# Fitting a nanobody to NADH dehydrogenase

How can a binder cover a greasy surface and still satisfy the charges around it? This site on NADH dehydrogenase from Cyperoideae sets a partly hydrophobic helix beside a strand, with lysine, arginine and glutamate nearby. Burying nonpolar side chains generally pays, while burying a charge without a partner is costly. All structures and outcomes here are computed, and none comes from a laboratory measurement.

Target sequence: MAWRGNLSKGIKELRFLFCQTSPASSQTRDFVIKNYADLKTKNPKLPILIRECSGVEPQIWARYDMGVERCVRLDGLTAEQINAKLEEMAKAG

Starting nanobody: DVQLVESGGGLVQPGGSLRLSCAASESISNDIALAWYRQGPGEQRELVAVILGSGLAWYADSVKGRFTISRDNAKNMVYLLMSNLRPEDTAVYYCNRDDGEPWGQGTQVTVSS

In silico complex, binder last:
């Protein structure tokens, strides 16, 4: 994924928030465990925070310049669709 | 201010085993991801294994089937069980949280006959 090496150009911090056990978070858990290494390796100085909270709906938060933050809700999305949302967030910066 | 202290490294023969430990100075939340990295002589630091708060784990292809990451949230510990060690596993091993810095001093693993 060529765009993954460019995450840190616009995004200052990325945070995945999801429930450790709920079915609603299963696609997000799958995406995270399968893709964290690639994202981190390509962006070694970018904080990529994984926060598993009981009962939370799955979501991604991105912090950009000047403290601007954006949230994308992930419930109902497949891991592939989550990847596409992350690409959109990377290009929004 | 959380400090992570790596230990358990040493000199071991090829085919041998070691268990690395990572102790936190404060409680490690059961909702954060933890990882082991290594840096060999003259190399860049590379990601070896990740464990999520739930216990799901990822491994680099170079160590898959030989290394096992685990965590004990009650003790604020993360472990890396290394088996069937090879000379190319020689490195300083670091554990870290998903927020990156600061890095600890690491623990040296040397695999040599």
């Amino acid at each position: 994924m060529a765009w993954r090496g460019n995450l840190s150009k616009g995004i200052k911090e990325l945070r995945f928030l999801f429930c450790q056990t709920s079915p609603a978070s299963s696609q997000t858990r799958d995406f995270v465990i399968k893709n964290y290494a690639d994202l981190k390796t390509k962006n070694p100085k970018l904080p990529i925070l994984i926060r598993e909270c009981s009962g939370v709906e799955p979501q991604i938060w991105a912090r950009y310049d000047m403290g601007v933050e954006r949230c994308v809700r992930l419930d109902g999305l497949t891991a592939e669709q989550i990847n596409a949302k992350l690409e959109e967030m990377a290009k929004a910066g | 201010d959380v400090q992570l202290v790596e230990s358990g490294g040493g000199l071991v023969q090829p085919g041998g085993s070691l268990r690395l430990s990572c102790a936190a100075s404060e409680s490690i939340s059961n909702d954060i991801a933890l990882a082991w990295y290594r840096q060999g002589p003259g190399e860049q630091r590379e990601l070896v294994a990740v464990i999520l708060g739930s216990g799901l784990a990822w491994y680099a292809d170079s160590v898959k089937g030989r290394f096992t990451i685990s965590r004990d949230n009650a003790k604020n510990m993360v472990y890396l069980l290394m088996s069937n060690l090879r000379p190319e596993d020689t490195a300083v091993y670091y554990c870290n949280r998903d927020d990156g810095e600061p890095w600890g001093q690491g623990t040296q693993v040397t695999v040599s006959s």

Numbering runs sequentially along each chain, without an antibody scheme. Mutations and "positions" always refer to the binder.

At the start, the binder's CDR2 and framework L47 rest on the target's helix at I33, Y36 and A37, and CDR2 also hydrogen-bonds to target E52. CDR1 and CDR3 meet the target's strand around I50. Each trial mutates the best design so far and is compared with it.

## The loops along the strand

Trial 1. What follows from L to H at position 56, in CDR2, with D to L at position 98, in CDR3?

Result: predicted binding is greatly reduced, and the starting design stays. The leucine lay against target I33, while the aspartate formed a salt bridge with target R51 and a hydrogen bond to the I50 backbone. No reliable pose emerges. Putting a polar ring at a greasy contact and removing a paired charge could each be costly.

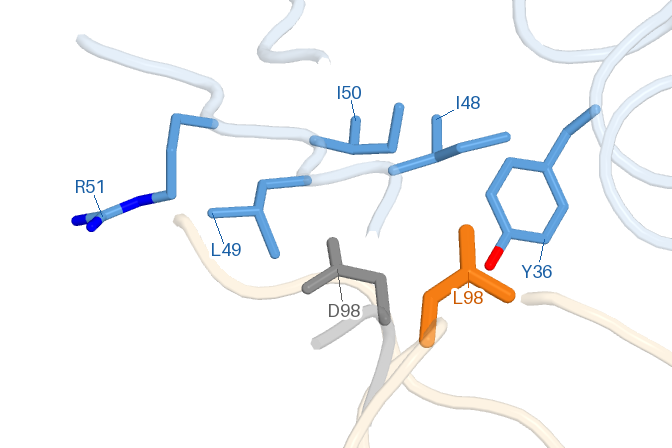
D to L at position 98 near target L49, I50 and R51, with the old side chain gray, the new one orange and target residues blue. Each close-up shows one of several predicted models, with close polar atoms joined by dashes; the text follows the consensus of the predictions, so the two can differ.

Trial 2. What about N to S at position 30, in CDR1, with D to G at position 99, in CDR3?

Result: the pair is predicted to improve binding and is kept. Position 30 makes no lasting contact either way. The aspartate only grazed target P47 and L49, whereas the glycine backbone hydrogen-bonds to target K40. Target R51 switches its salt bridge from binder D98 to D31, and binder A33 pairs backbones with target I50. Glycine's flexibility may permit this rearrangement.

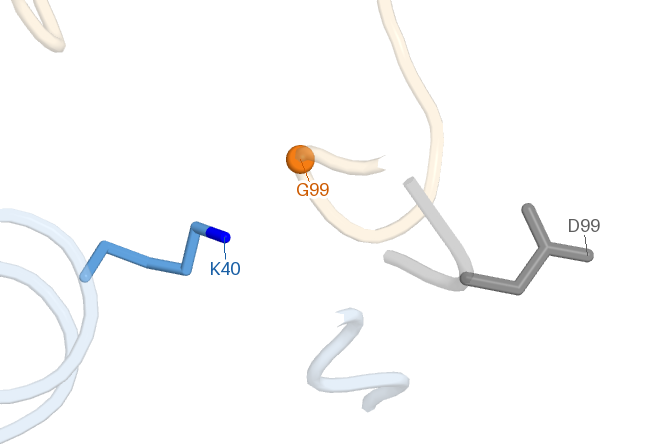
D to G at position 99 near target K40, with the old binder overlaid on the new pose.

Trial 3. How do A to P at position 33, S to T at position 54 and W to E at position 58 fare?

Result: predicted affinity is far lower, and all are dropped. The alanine paired with target I50, the serine bonded to E52, and the tryptophan covered I33 and A37. The mutant has no dependable pose. A charge on that nonpolar helix patch is a plausible cause, though it is not tested alone.

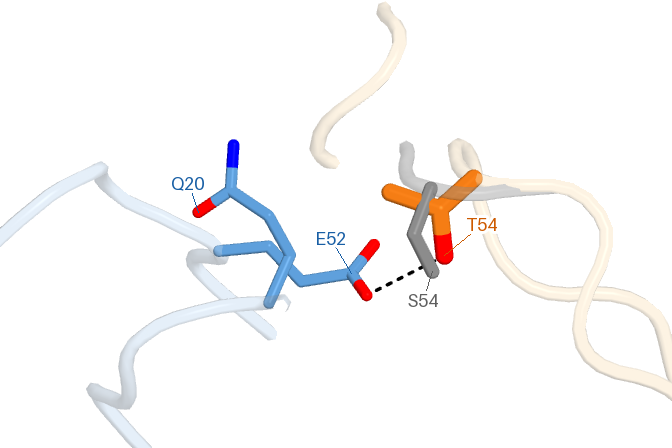
S to T at position 54 beside target Q20 and E52.

Trial 4. What if A to P at position 33 comes with G to D at position 99 and G to T at position 100?

Result: this design ranks much worse and is set aside. The glycines sat by target K40 and P47, and side chains there might restrict how CDR3 bends. With no trustworthy pose, the contacts cannot settle the cause.

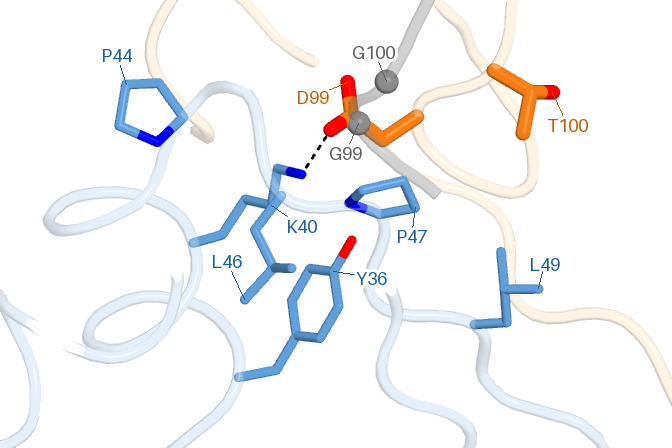
G to D at position 99 and G to T at position 100 near target K40, P44 and P47.

## CDR3 and the groove between helix and strand

Trial 5. What comes of L to F at position 52, D to E at position 98 and G to P at position 99?

Result: the mutations are predicted to impair binding severely and are discarded. The phenylalanine reaches target V32 and Y36, and the glutamate forms a salt bridge with K40. However, the proline gives up glycine's bond to K40, and CDR1 loses its backbone pairing with target I50 and E52. The new contacts apparently cannot make up for those losses.

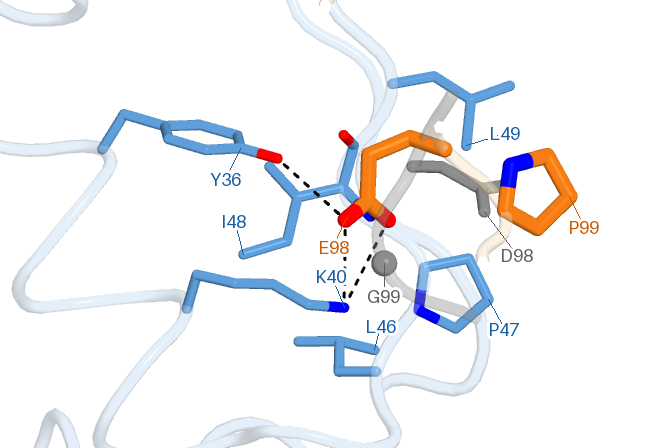
D to E at position 98 and G to P at position 99 near target Y36, K40, P47 and I48.

Trial 6. And A to P at position 33, G to S at position 55 and G to L at position 100?

Result: this is a better predicted binder and becomes the best design so far. Proline has no backbone NH to donate, and position 33 trades its bond to target I50 for packing on Y36 and I48. Binder D31 takes over the pairing. The leucine lies against target K45 and P47, where glycine made only glancing contact with P47, and the serine just brushes E52. Added nonpolar contact probably helps, and proline alone evidently does not explain trials 3 and 4.

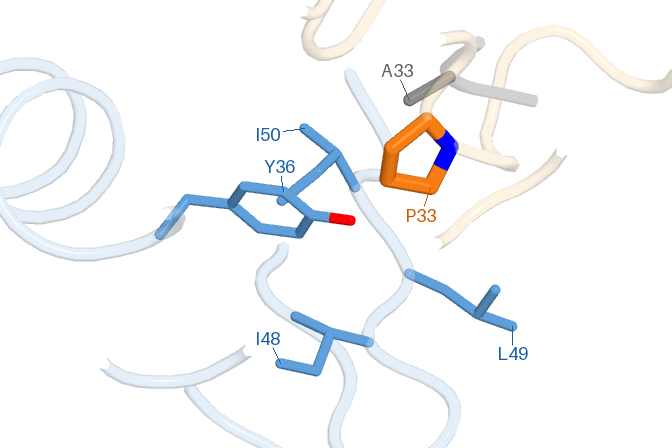
A to P at position 33 among target Y36, I48, L49 and I50, with the old binder overlaid on the new pose.

Trial 7. What happens with W to V at position 58 and D to H at position 98?

Result: predicted affinity is much lower, so neither is kept. The valine touches target I33 but falls short of A37. The aspartate had by now acquired a salt bridge with target K40 and hydrogen bonds to Y36 and the I48 backbone, and histidine loses these. Both lost packing and lost polar pairing could matter.

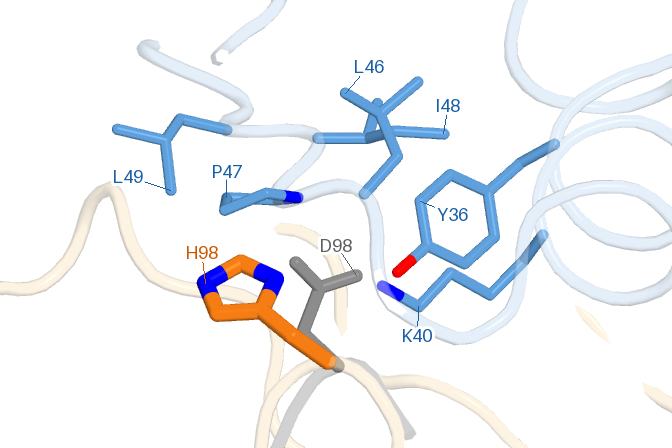
D to H at position 98 near target Y36, K40 and I48.

Trial 8. Suppose we return to the starting residues with P to A at position 33, G to D at position 99 and L to G at position 100?

Result: the design ranks worse and is not carried forward. The alanine keeps target Y36 but lets go of I48, the aspartate merely skims P44, and the glycine leaves K45 and P47 uncovered. This is consistent with proline and leucine supplying useful packing.

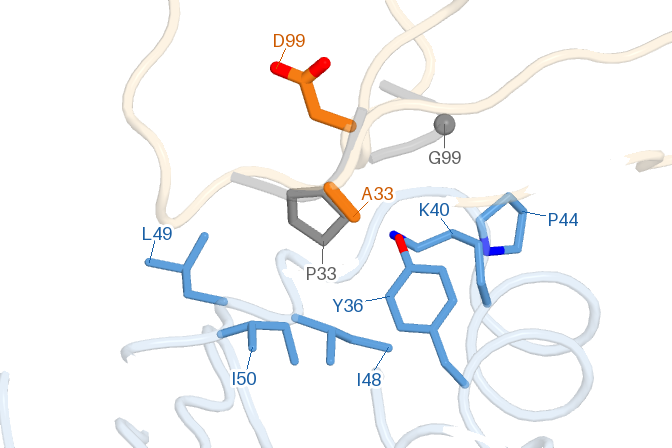
P to A at position 33 and G to D at position 99 near target Y36, K40, P44 and I48.

## CDR1 and CDR2 from the helix to target E52

Trial 9. Within CDR2, how do S to T at position 54, A to P at position 57 and W to L at position 58 do?

Result: predicted binding is reduced, and the mutations are dropped. The threonine preserves the bonds to target E52, while the proline loses alanine's faint contact with I33. The leucine touches target I33 and Y36 but not A37, and binder L52 and L56 come away from V32 and F18, respectively. A looser fit over this hydrophobic face may be responsible.

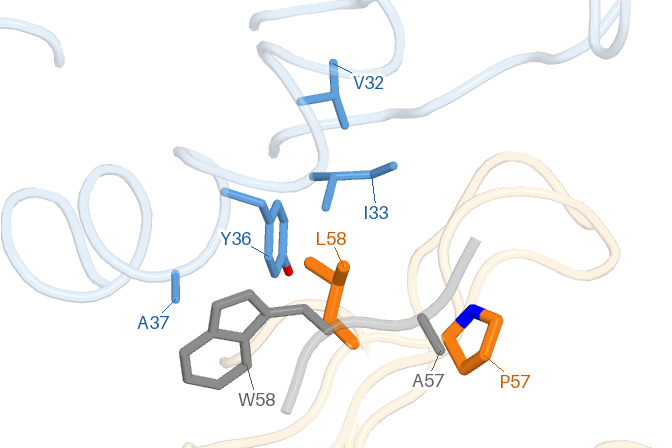
A to P at position 57 and W to L at position 58 near target I33, Y36 and A37.

Trial 10. What is the effect of D to S at position 31, A to G at position 57 and L to V at position 100?

Result: this is a far poorer predicted binder, and it is discarded. The serine retains backbone pairing with target I50 but loses the R51 salt bridge. Position 57 grazes target I33 as before. The shorter valine no longer reaches target K45 and P47, which may matter, although the losses cannot be weighed separately.

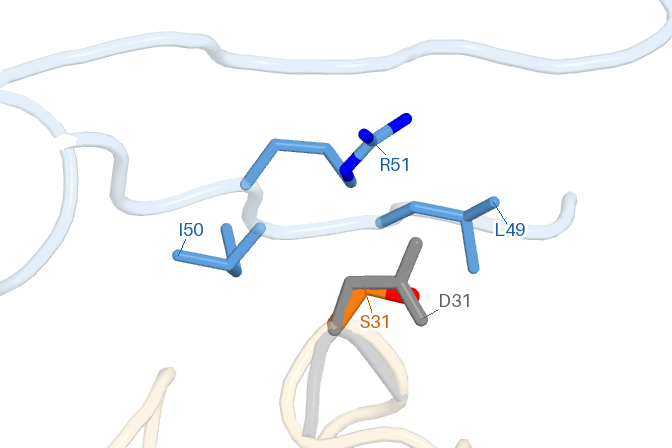
D to S at position 31 beside target L49, I50 and R51.

Trial 11. What of S to R at position 30, L to I at position 52 and S to F at position 55?

Result: predicted affinity is lower, and the best design so far stands. The arginine and phenylalanine remain at the fringe, near target I50 and near Q20 and E52, respectively. The isoleucine keeps leucine's partners, target V32, Y36 and I50, and adds I33. These contacts do not explain the decline.

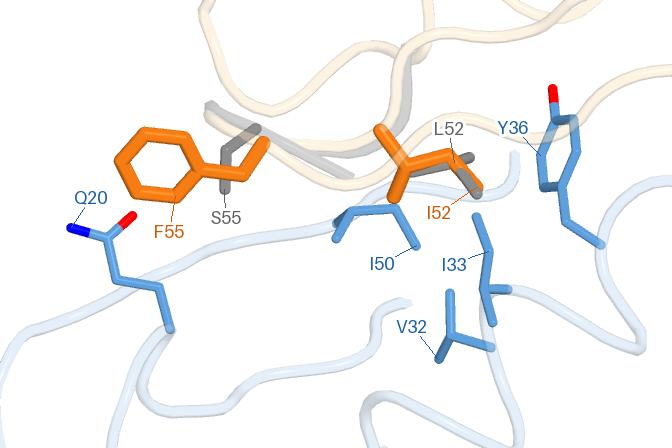
L to I at position 52 and S to F at position 55 near target Q20, V32, Y36 and I50.

Trial 12. Where do S to A at position 29, D to L at position 31 and S to T at position 54 lead?

Result: predicted binding is improved, and all are carried forward. Position 29 stays out of contact, and the threonine holds target E52 as serine did. The leucine abandons target I50 and R51, but binder I32 now pairs backbones with I50 and packs against it, while binder P33 moves from I48 to L49. CDR1 may sit better this way, and the R51 salt bridge appears dispensable.

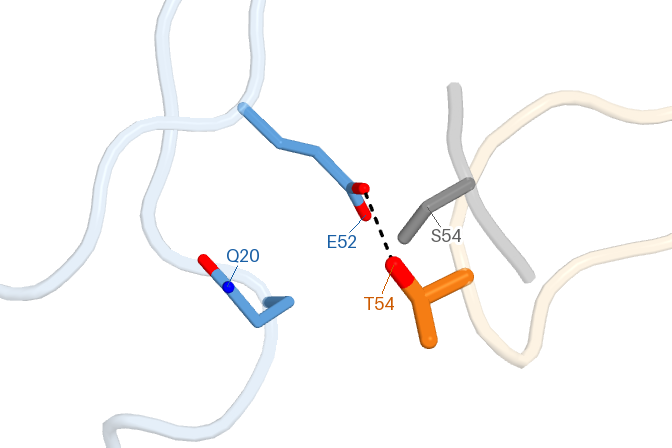
S to T at position 54 beside target Q20 and E52.

## The helix face and the strand edge

Trial 13. What do V to L at position 50, L to Y at position 56 and W to F at position 58 do?

Result: the design ranks far worse and is dropped. The valine rested on target Y36, the leucine on F18, R29 and I33, and the tryptophan on A37. No credible pose is found. All the replacements offer nonpolar surface, so shape may be the difficulty.

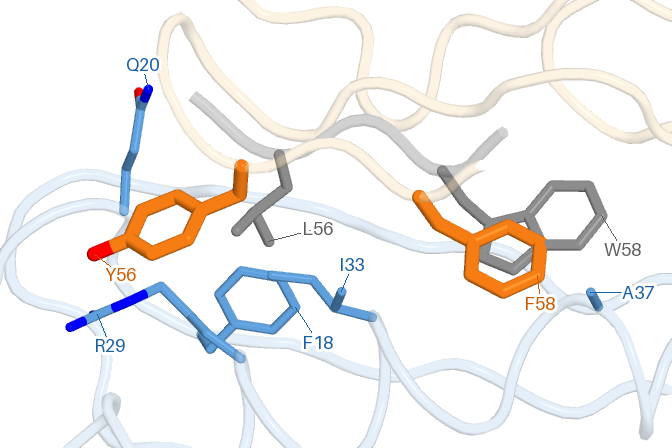
L to Y at position 56 and W to F at position 58 near target F18, R29, I33 and A37.

Trial 14. How about I to V at position 32 with D to Y at position 98?

Result: the pair is predicted to impair binding greatly, and neither stays. The valine loses pairing and packing with target I50, bonding through its backbone to R51 instead. The tyrosine keeps a backbone bond to target K40 but forfeits the salt bridge and the bonds to Y36 and I48. Both loops seem less well anchored.

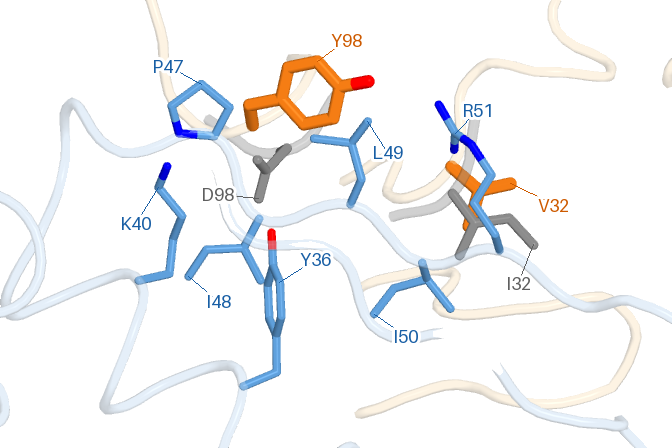
I to V at position 32 and D to Y at position 98 near target Y36, K40, I48, I50 and R51.

Trial 15. What follows from P to A at position 33, T to S at position 54 and L to A at position 100?

Result: predicted affinity is much lower, and the mutations are discarded. The pose shifts, with position 33 losing target Y36 and L49, position 54 leaving E52, and position 100 leaving K45 and P47. Serine bonded to E52 in earlier designs, so its release probably reflects the shift, perhaps caused by reduced packing.

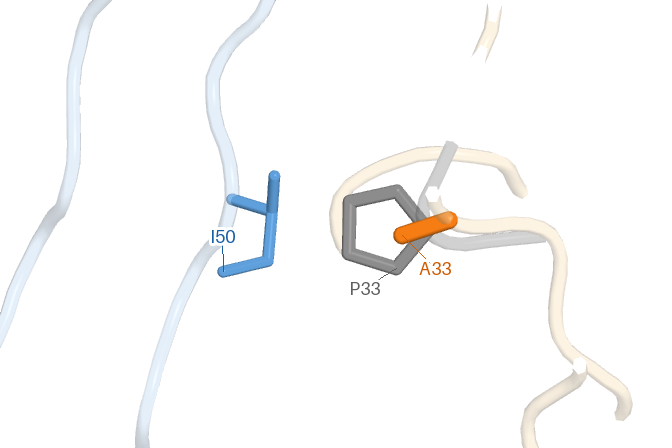
P to A at position 33 beside target I50, with the old binder overlaid on the new pose.

Trial 16. What happens with P to F at position 33, L to F at position 56 and D to Y at position 98?

Result: this is a much poorer predicted binder and is not kept. In a shifted pose, position 56 gains target Q20 and E52, but position 33 retains only Y36. The tyrosine lies on the helix without aspartate's polar bonds, and binder I32 no longer pairs with target I50. The larger rings may pull the binder off the strand.

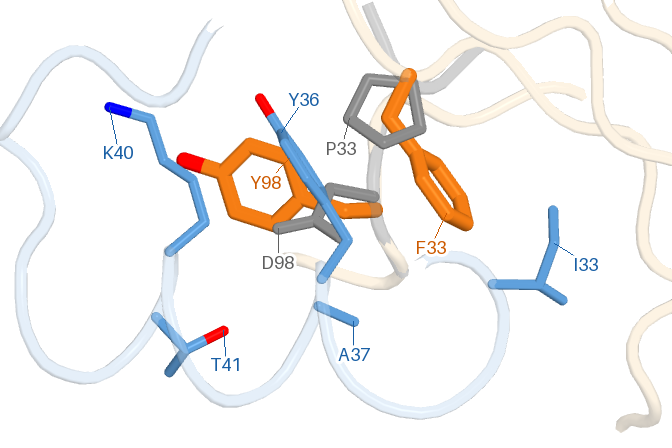
P to F at position 33 and D to Y at position 98 near target I33, Y36, A37 and K40, with the old binder overlaid on the new pose.

## What this target wants

The best design overall comes from trial 12 and carries the mutations of trials 2, 6 and 12. It is a far better predicted binder than the start, with a confidently modelled interface.

Final nanobody: DVQLVESGGGLVQPGGSLRLSCAASESIASLIPLAWYRQGPGEQRELVAVILGTSLAWYADSVKGRFTISRDNAKNMVYLLMSNLRPEDTAVYYCNRDGLEPWGQGTQVTVSS

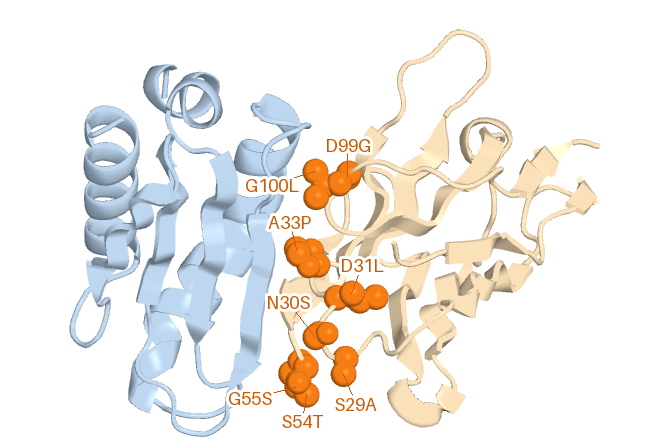
The final complex, with the target pale blue, the binder pale orange and side chains that differ from the start as orange spheres.

Because mutations came in groups, preferences at single positions are inferences. The predictions favor closely fitted hydrophobic cover for the target's helix and its neighbors: binder L47 and V50 on Y36, L52 between the helix and I50, L56 across F18, R29 and I33, and W58 on A37.

Along the target's strand, they favor isoleucine at position 32, pairing backbones with I50, and a compact proline at position 33 against Y36, L49 and I50. Position 54 suits a small hydroxyl side chain that bonds to target E52. In CDR3, they favor aspartate at position 98 for target Y36, K40 and the I48 backbone, a flexible glycine at position 99, and a leucine at position 100 long enough to reach target K45 and P47.

The changes to avoid, on these predictions, are replacing the binder's D98, shrinking or charging W58, shortening L100, and putting larger rings at positions 33, 52 or 56, especially when the new contacts come at the cost of CDR1's backbone pairing with the target's strand.